The target is the head-to-tail stopper: MTFPAQFDVQYEKYRAGAKNAHGNAVDAWDPPVPRKVIGWGPPQSSQPEPKLAGHDREVVDIEVMVPPDWTSGHRDRITLPGEGITQQIGGVESTAGNPFGWVPGHIINVRRVDG

The starting binder is: SHHSLKEKLKEVIRRLKDALKKALEDPKSPEDALKEISEAIKELKEEFKDNEELQEAIAMIARIFRKKIYPNKDKDEAKEAVKILLEFLDELQ

Folding the sequences together gives this model.
Amino acid sequence: MTFPAQFDVQYEKYRAGAKNAHGNAVDAWDPPVPRKVIGWGPPQSSQPEPKLAGHDREVVDIEVMVPPDWTSGHRDRITLPGEGITQQIGGVESTAGNPFGWVPGHIINVRRVDG
Amino acid sequence: SHHSLKEKLKEVIRRLKDALKKALEDPKSPEDALKEISEAIKELKEEFKDNEELQEAIAMIARIFRKKIYPNKDKDEAKEAVKILLEFLDELQ
């Protein structure tokens, strides 16, 4: 059992190993494609303690709830209406194993991309 | 026991449905709807504080509710989100 994925977002897959015209490594993402998510919001706050994720323990700004069949990875980008461009920290966080015995969706942890 | 947990989960769902119905009858901004629903969640967490499985279930539902309500822009969109959550809880029962 899953929630309706009603919110339209723009998703950009990270391209590892991209190089510029000089042969130097650069970050690159595939062109944005529309995807649907269940919703999003701040991590459940325990102020003053921020949520951390990933190997580098980056601060999570937003949790995005996605359908159970969602695939994405570290450094993928999701543009959320009203929140701007965000970047995934670590992998998809599973919600399986809850006492209800169903998988409502999964969580991806993201940080805002600053200019 | 499995039977006791199942009956307690039904009670949790019933009380969350009551909170959603209240929020639906008096539609509010996403922020105020979140506050009202959070009060119901807080009461449930306190009432069942000695039951680890129920704490986990309540936390999961709370996480879902917040994610569905938070992205909405105004009270009209929040009302629609509340309707979706209410339909979801009906299916759980």

All structures and outcomes here are computed, not measured, with each verdict on binding drawn from a predicted interface score.

What does I64L, in the binder's third helix, do?

Prediction: It is tolerated, with no clear gain. Leucine, like isoleucine, lies against the target's Phe3, Met65, Trp102 and Pro104, so this hydrophobic patch seems to accept either shape. The starting binder remains the parent sequence, the best so far.

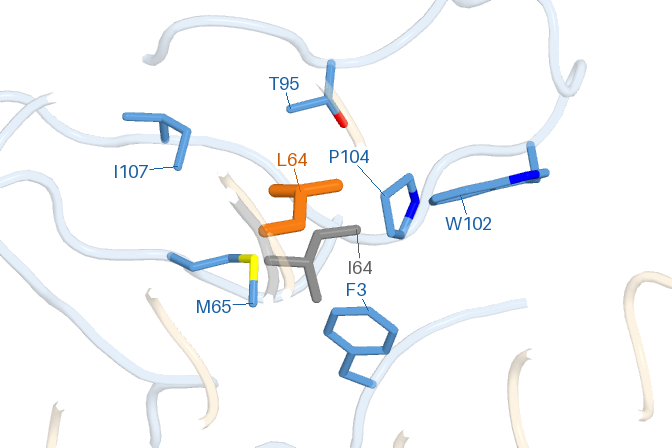
I64L near target Phe3, Met65, Trp102 and Pro104, with the old side chain gray, the new one orange and target residues blue. Only one of the repeated predictions is pictured each time, with dashes for its possible hydrogen bonds; the description keeps to bonds found in a majority of the models.

How does R63N in helix 3 fare with L92T in helix 4?

Prediction: The pair is harmless but is not kept. Asn63 gives up arginine's salt bridges to target Glu63 and Glu93, but also avoids the like charge of target Lys51, which may compensate. The smaller Thr92 retains target Trp102 and loses Met1.

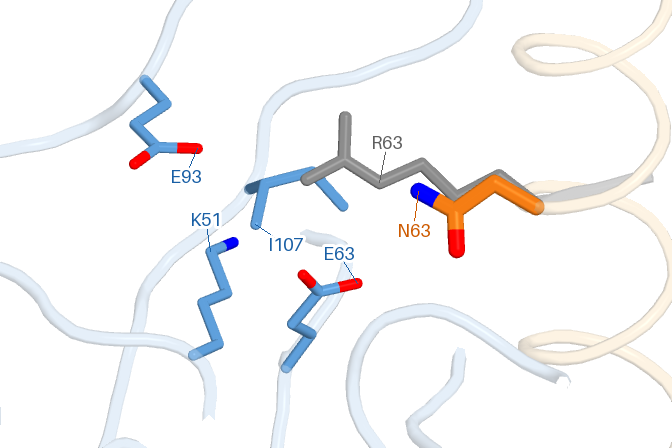
R63N with target Lys51, Glu63, Glu93 and Ile107.

What follows from K67L in helix 3?

Prediction: The effect is positive, and this mutant becomes the parent sequence. Leu67 keeps the backbone hydrogen bond to target Trp40 and still rests against Trp40, Gly41, Glu63 and Met65. Lysine's salt bridge to target Glu63 and hydrogen bond to the Pro42 backbone pass to binder Arg66. A nonpolar side chain may suit this spot because its neighbour can do the polar work.

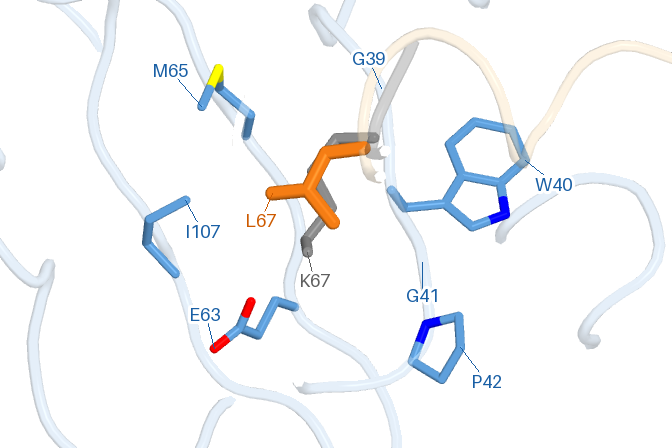
K67L with target Trp40, Gly41, Pro42, Glu63 and Met65.

What happens when K68V in helix 3 joins A81Q in helix 4?

Prediction: The mutant is superior by the score, and both substitutions enter the parent sequence. Val68 trades lysine's hydrogen bonds to target Pro4, Gln6 and Ile38 for nonpolar contact with Phe3, still touching Ile38. Where alanine had no stable contact, Gln81 hydrogen-bonds to target Gln6 and meets Phe7. Either substitution, or both, could supply the gain.

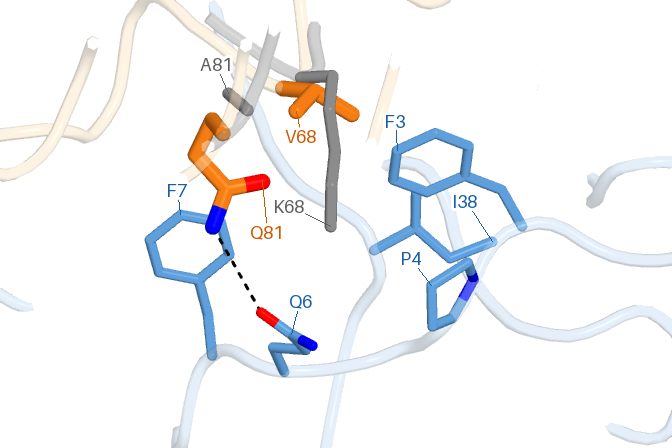
K68V and A81Q with target Phe3, Gln6, Phe7 and Ile38.

How about R63S with L85Q in helix 4?

Prediction: The pair is severely damaging. Ser63 loses hold of the target, including the salt bridges to Glu63 and Glu93. Gln85 adds a hydrogen bond to the backbone of target Pro4, but sets a polar group beside the ring of Phe3. Both changes could be costly.

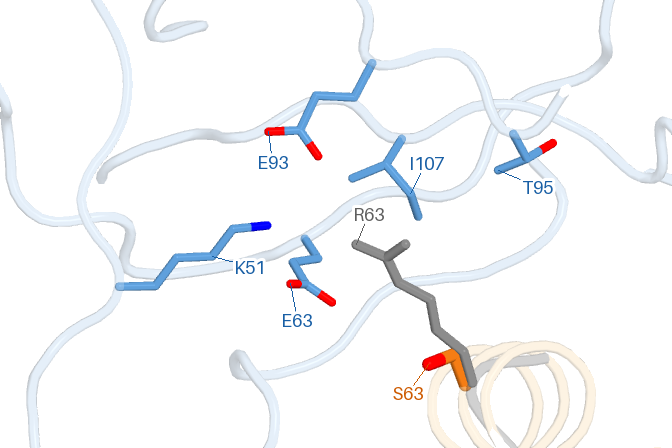
R63S with target Lys51, Glu63, Glu93 and Ile107.

What comes of V68A with N72H, in the loop after helix 3?

Prediction: The effect is negative. Ala68 still touches target Phe3 but no longer reaches Ile38, while His72 settles against target Phe7, which asparagine only grazed. Lost nonpolar bulk at position 68 is a plausible cause, though contacts also shift around target Phe100 and Trp102.

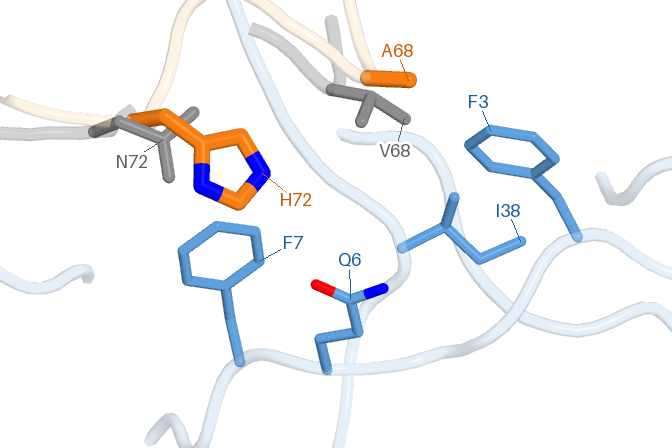
V68A and N72H with target Phe3, Phe7 and Ile38.

How do R63L and V68Q perform together?

Prediction: This mutant is expected to bind far worse. Leu63 touches target Met65 and Ile107 but cannot form salt bridges. Gln68 keeps valine's partners and hydrogen-bonds to the backbone of target Ile38, while binder Gln81 loses target Phe7. The missing charge and a polar group in nonpolar surroundings may both contribute.

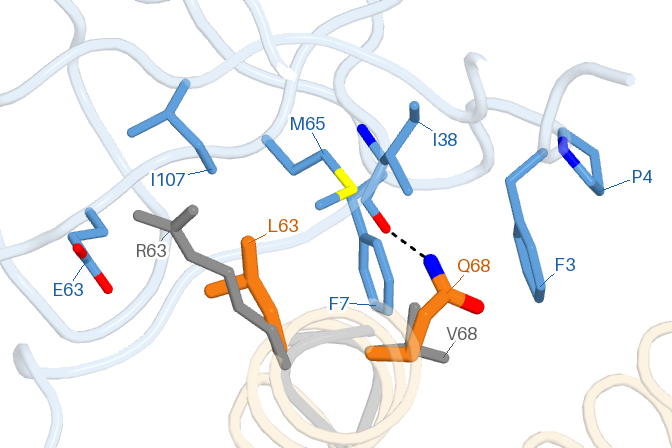
R63L and V68Q with target Phe3, Ile38, Glu63, Met65 and Ile107.

What does P71A do in the binder's loop?

Prediction: It is harmful. Alanine meets the same target residues as proline, Phe7, Gly39 and Trp40, so lost contacts do not explain the result. Proline's ring restricts the backbone and may hold the loop in a useful shape.

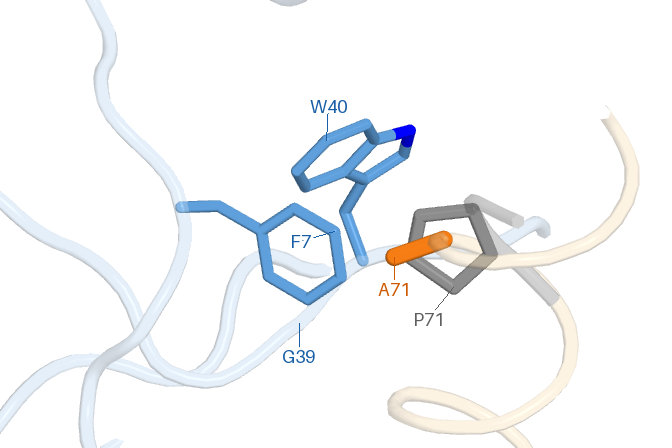
P71A with target Phe7, Gly39 and Trp40.

How does V68L compare with the parent sequence?

Prediction: It is inferior by the score. Leucine retains target Phe3 and Ile38, but binder Gln81 loses target Phe7, and binder Ala57 and Ile61 leave target Trp102. The extra bulk may nudge the helices into a poorer fit.

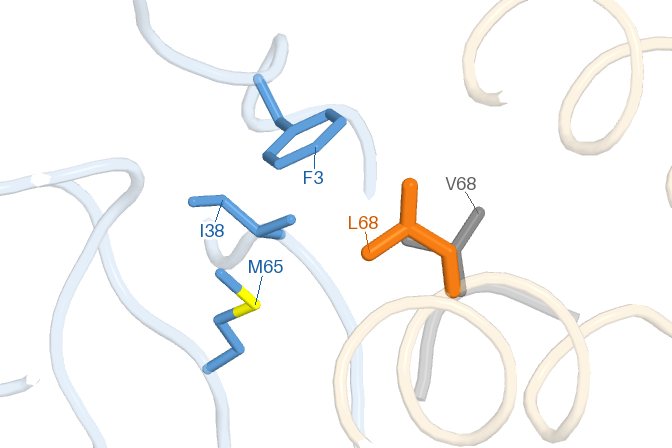
V68L with target Phe3, Ile38 and Met65.

What is the effect of E53Q in helix 3 plus F88M in helix 4?

Prediction: The combination is damaging. Glu53 lies against target Pro99 and Phe100, whereas Gln53 only brushes Pro99. Met88 keeps target Phe3 and gains Trp102, but loses the aromatic ring's contacts with Met1 and Pro104. Looser packing at either site could be responsible.

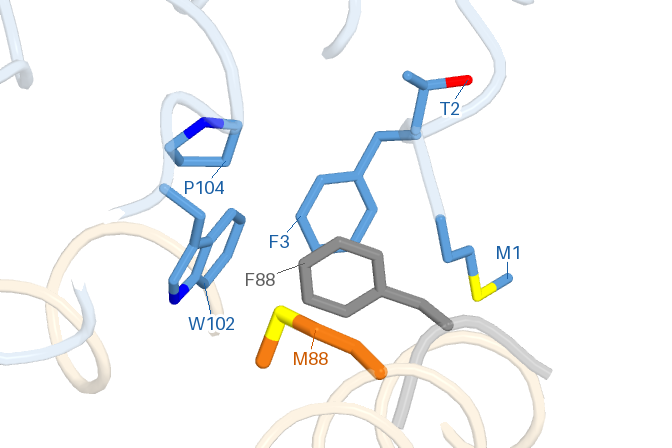
F88M with target Met1, Phe3, Trp102 and Pro104.

What about L54K and R66K, both in helix 3?

Prediction: The effect is strongly negative. Lys66 keeps the hydrogen bond to the backbone of target Pro42 but loses Gln44 and the Glu63 salt bridge, perhaps for want of arginine's longer, forked tip. Lys54 loses only a faint touch on target Phe100, though its charge could disturb the binder's own packing.

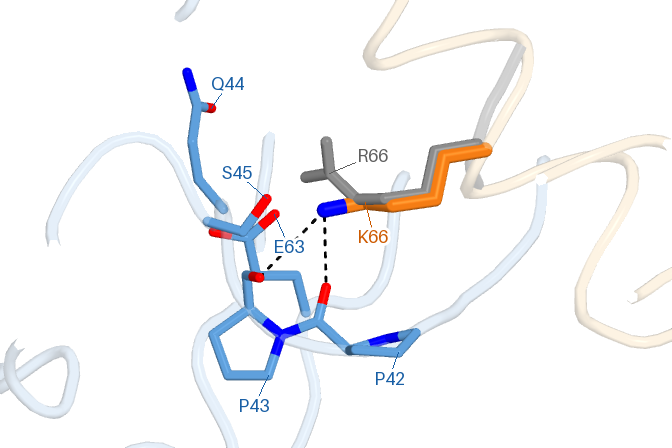
R66K with target Pro42, Gln44 and Glu63.

How does I64L fare alongside P71K?

Prediction: The mutant is expected to bind worse. Both positions keep their target partners, but binder Tyr70 loses its contact with target Trp40 and its hydrogen bond to Glu83. Since I64L is tolerated in the starting binder and P71A is harmful, removing proline is the likelier cause.

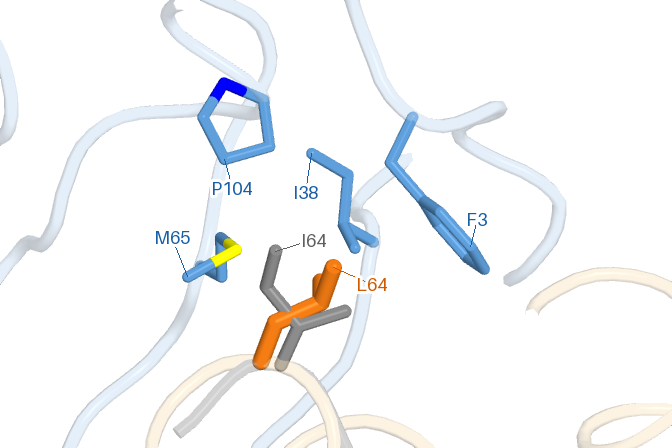
I64L with target Phe3, Ile38, Met65 and Pro104.

How does I64L fare alongside V82S in helix 4?

Prediction: The pair is advantageous and is carried into the parent sequence. Leu64 touches target Phe3, Met65 and Pro104 just as isoleucine does, and neither valine nor serine at position 82 has a lasting target contact. The contacts leave the gain unexplained, and neither substitution can take sole credit.

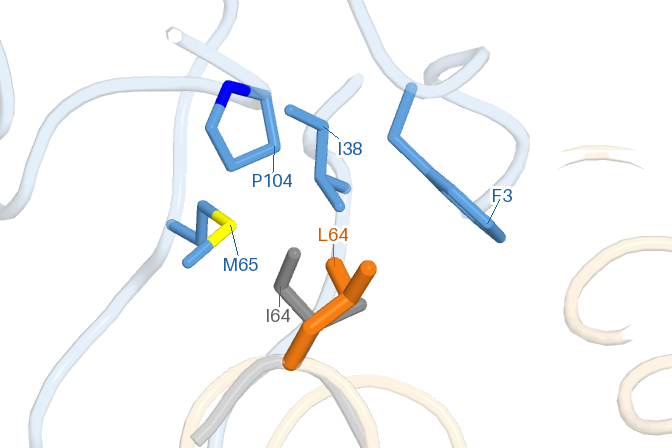
I64L beside target Phe3, Ile38, Met65 and Pro104.

What results from L67I with L92D?

Prediction: Together they are harmful. Ile67 preserves the backbone bond to target Trp40 but exchanges Gly41 and Glu63 for Gly39. Asp92 adds a hydrogen bond to target Trp102 while placing a charge against it and Met1. The altered branching or the charge on a nonpolar surface may be to blame.

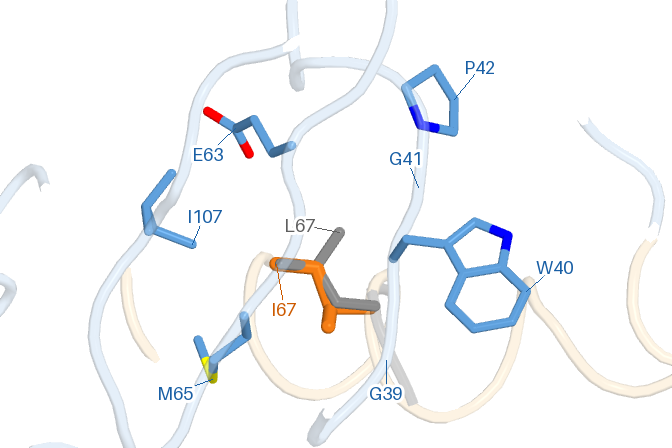
L67I with target Gly39, Trp40, Gly41, Glu63 and Met65.

What do K45S in helix 2 and L92I do?

Prediction: The effect is neutral, so the parent sequence stands. Ser45 loses only a glancing contact with target Gln44. Ile92 covers target Met1 and Trp102 as leucine does, suggesting that either hydrophobic shape serves.

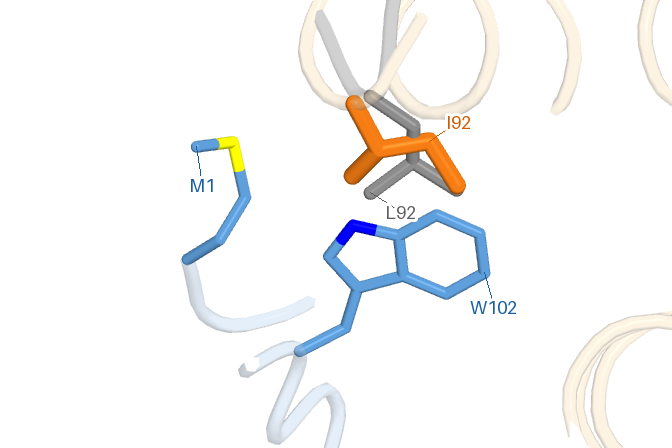
L92I with target Met1 and Trp102.

How does K45Y perform alone?

Prediction: It is tolerated but not adopted. Lysine scarcely reaches target Gln44, and tyrosine finds no stable partner, so this position appears peripheral. Binder Leu64 loses target Pro104 at no evident cost.

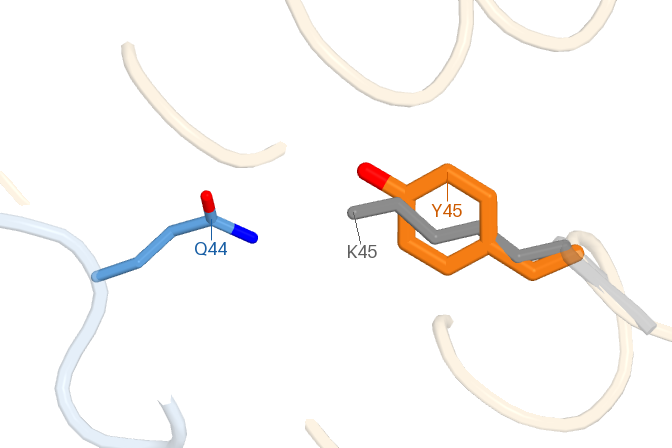
K45Y with target Gln44.

What happens with R66E?

Prediction: The substitution is damaging. Glu66 loses arginine's links to target Pro42, Gln44 and Glu63 and merely skims Trp40, plausibly because the two glutamates repel. Binder Arg63 shifts to target Pro42 and Gln44, giving up Glu93 and Ile107.

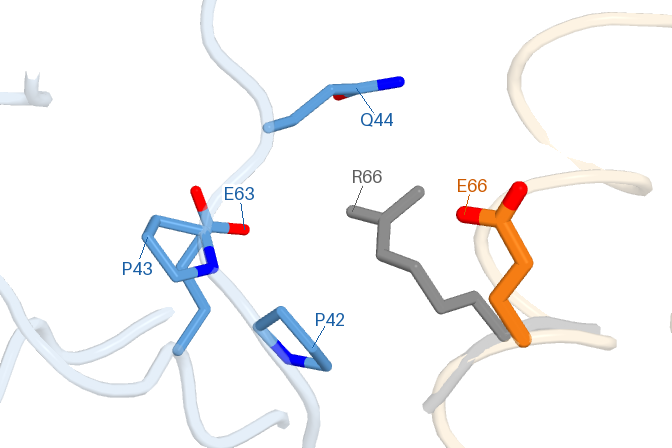
R66E with target Pro42, Gln44 and Glu63.

The best design carries I64L, K67L, K68V, A81Q and V82S. Its modelled interface is confident, and it is predicted to bind far better than the starting binder. Its sequence is: SHHSLKEKLKEVIRRLKDALKKALEDPKSPEDALKEISEAIKELKEEFKDNEELQEAIAMIARLFRLVIYPNKDKDEAKEQSKILLEFLDELQ

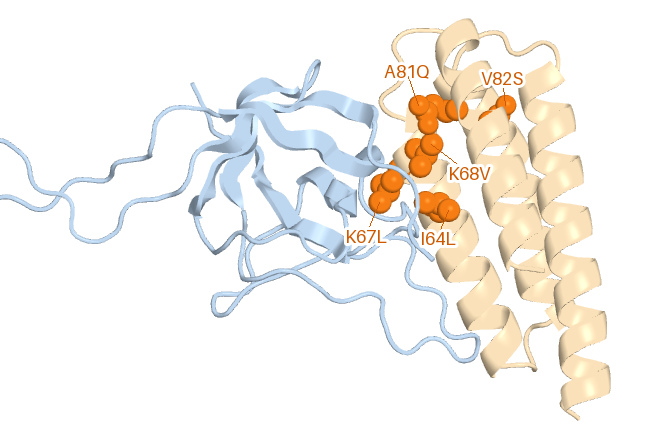
The final complex, with the target pale blue, the binder pale orange and side chains that differ from the start as orange spheres.

The predictions favor a broad hydrophobic face with a few well-placed polar groups. Binder Leu64, Val68, Leu85, Phe88 and Leu92 cover the target patch formed by Met1, Phe3, Met65, Trp102 and Pro104, with valine the preferred size at 68. Along the target strand bearing Trp40, they favor binder Leu67 with its backbone hydrogen bond, aromatic Tyr70 and rigid Pro71, with Gln81 nearby against target Phe7. Arginines at binder positions 63 and 66 pair with the target's glutamates, although a mutant carrying Asn63 is tolerated.

Single substitutions argue against an acid at binder position 66, leucine at 68 and losing proline at 71. Paired substitutions warn, less conclusively, against serine or leucine at 63, lysine at 66, alanine or glutamine at 68, a polar residue at 85, losing the ring at 88 and a negative charge at 92.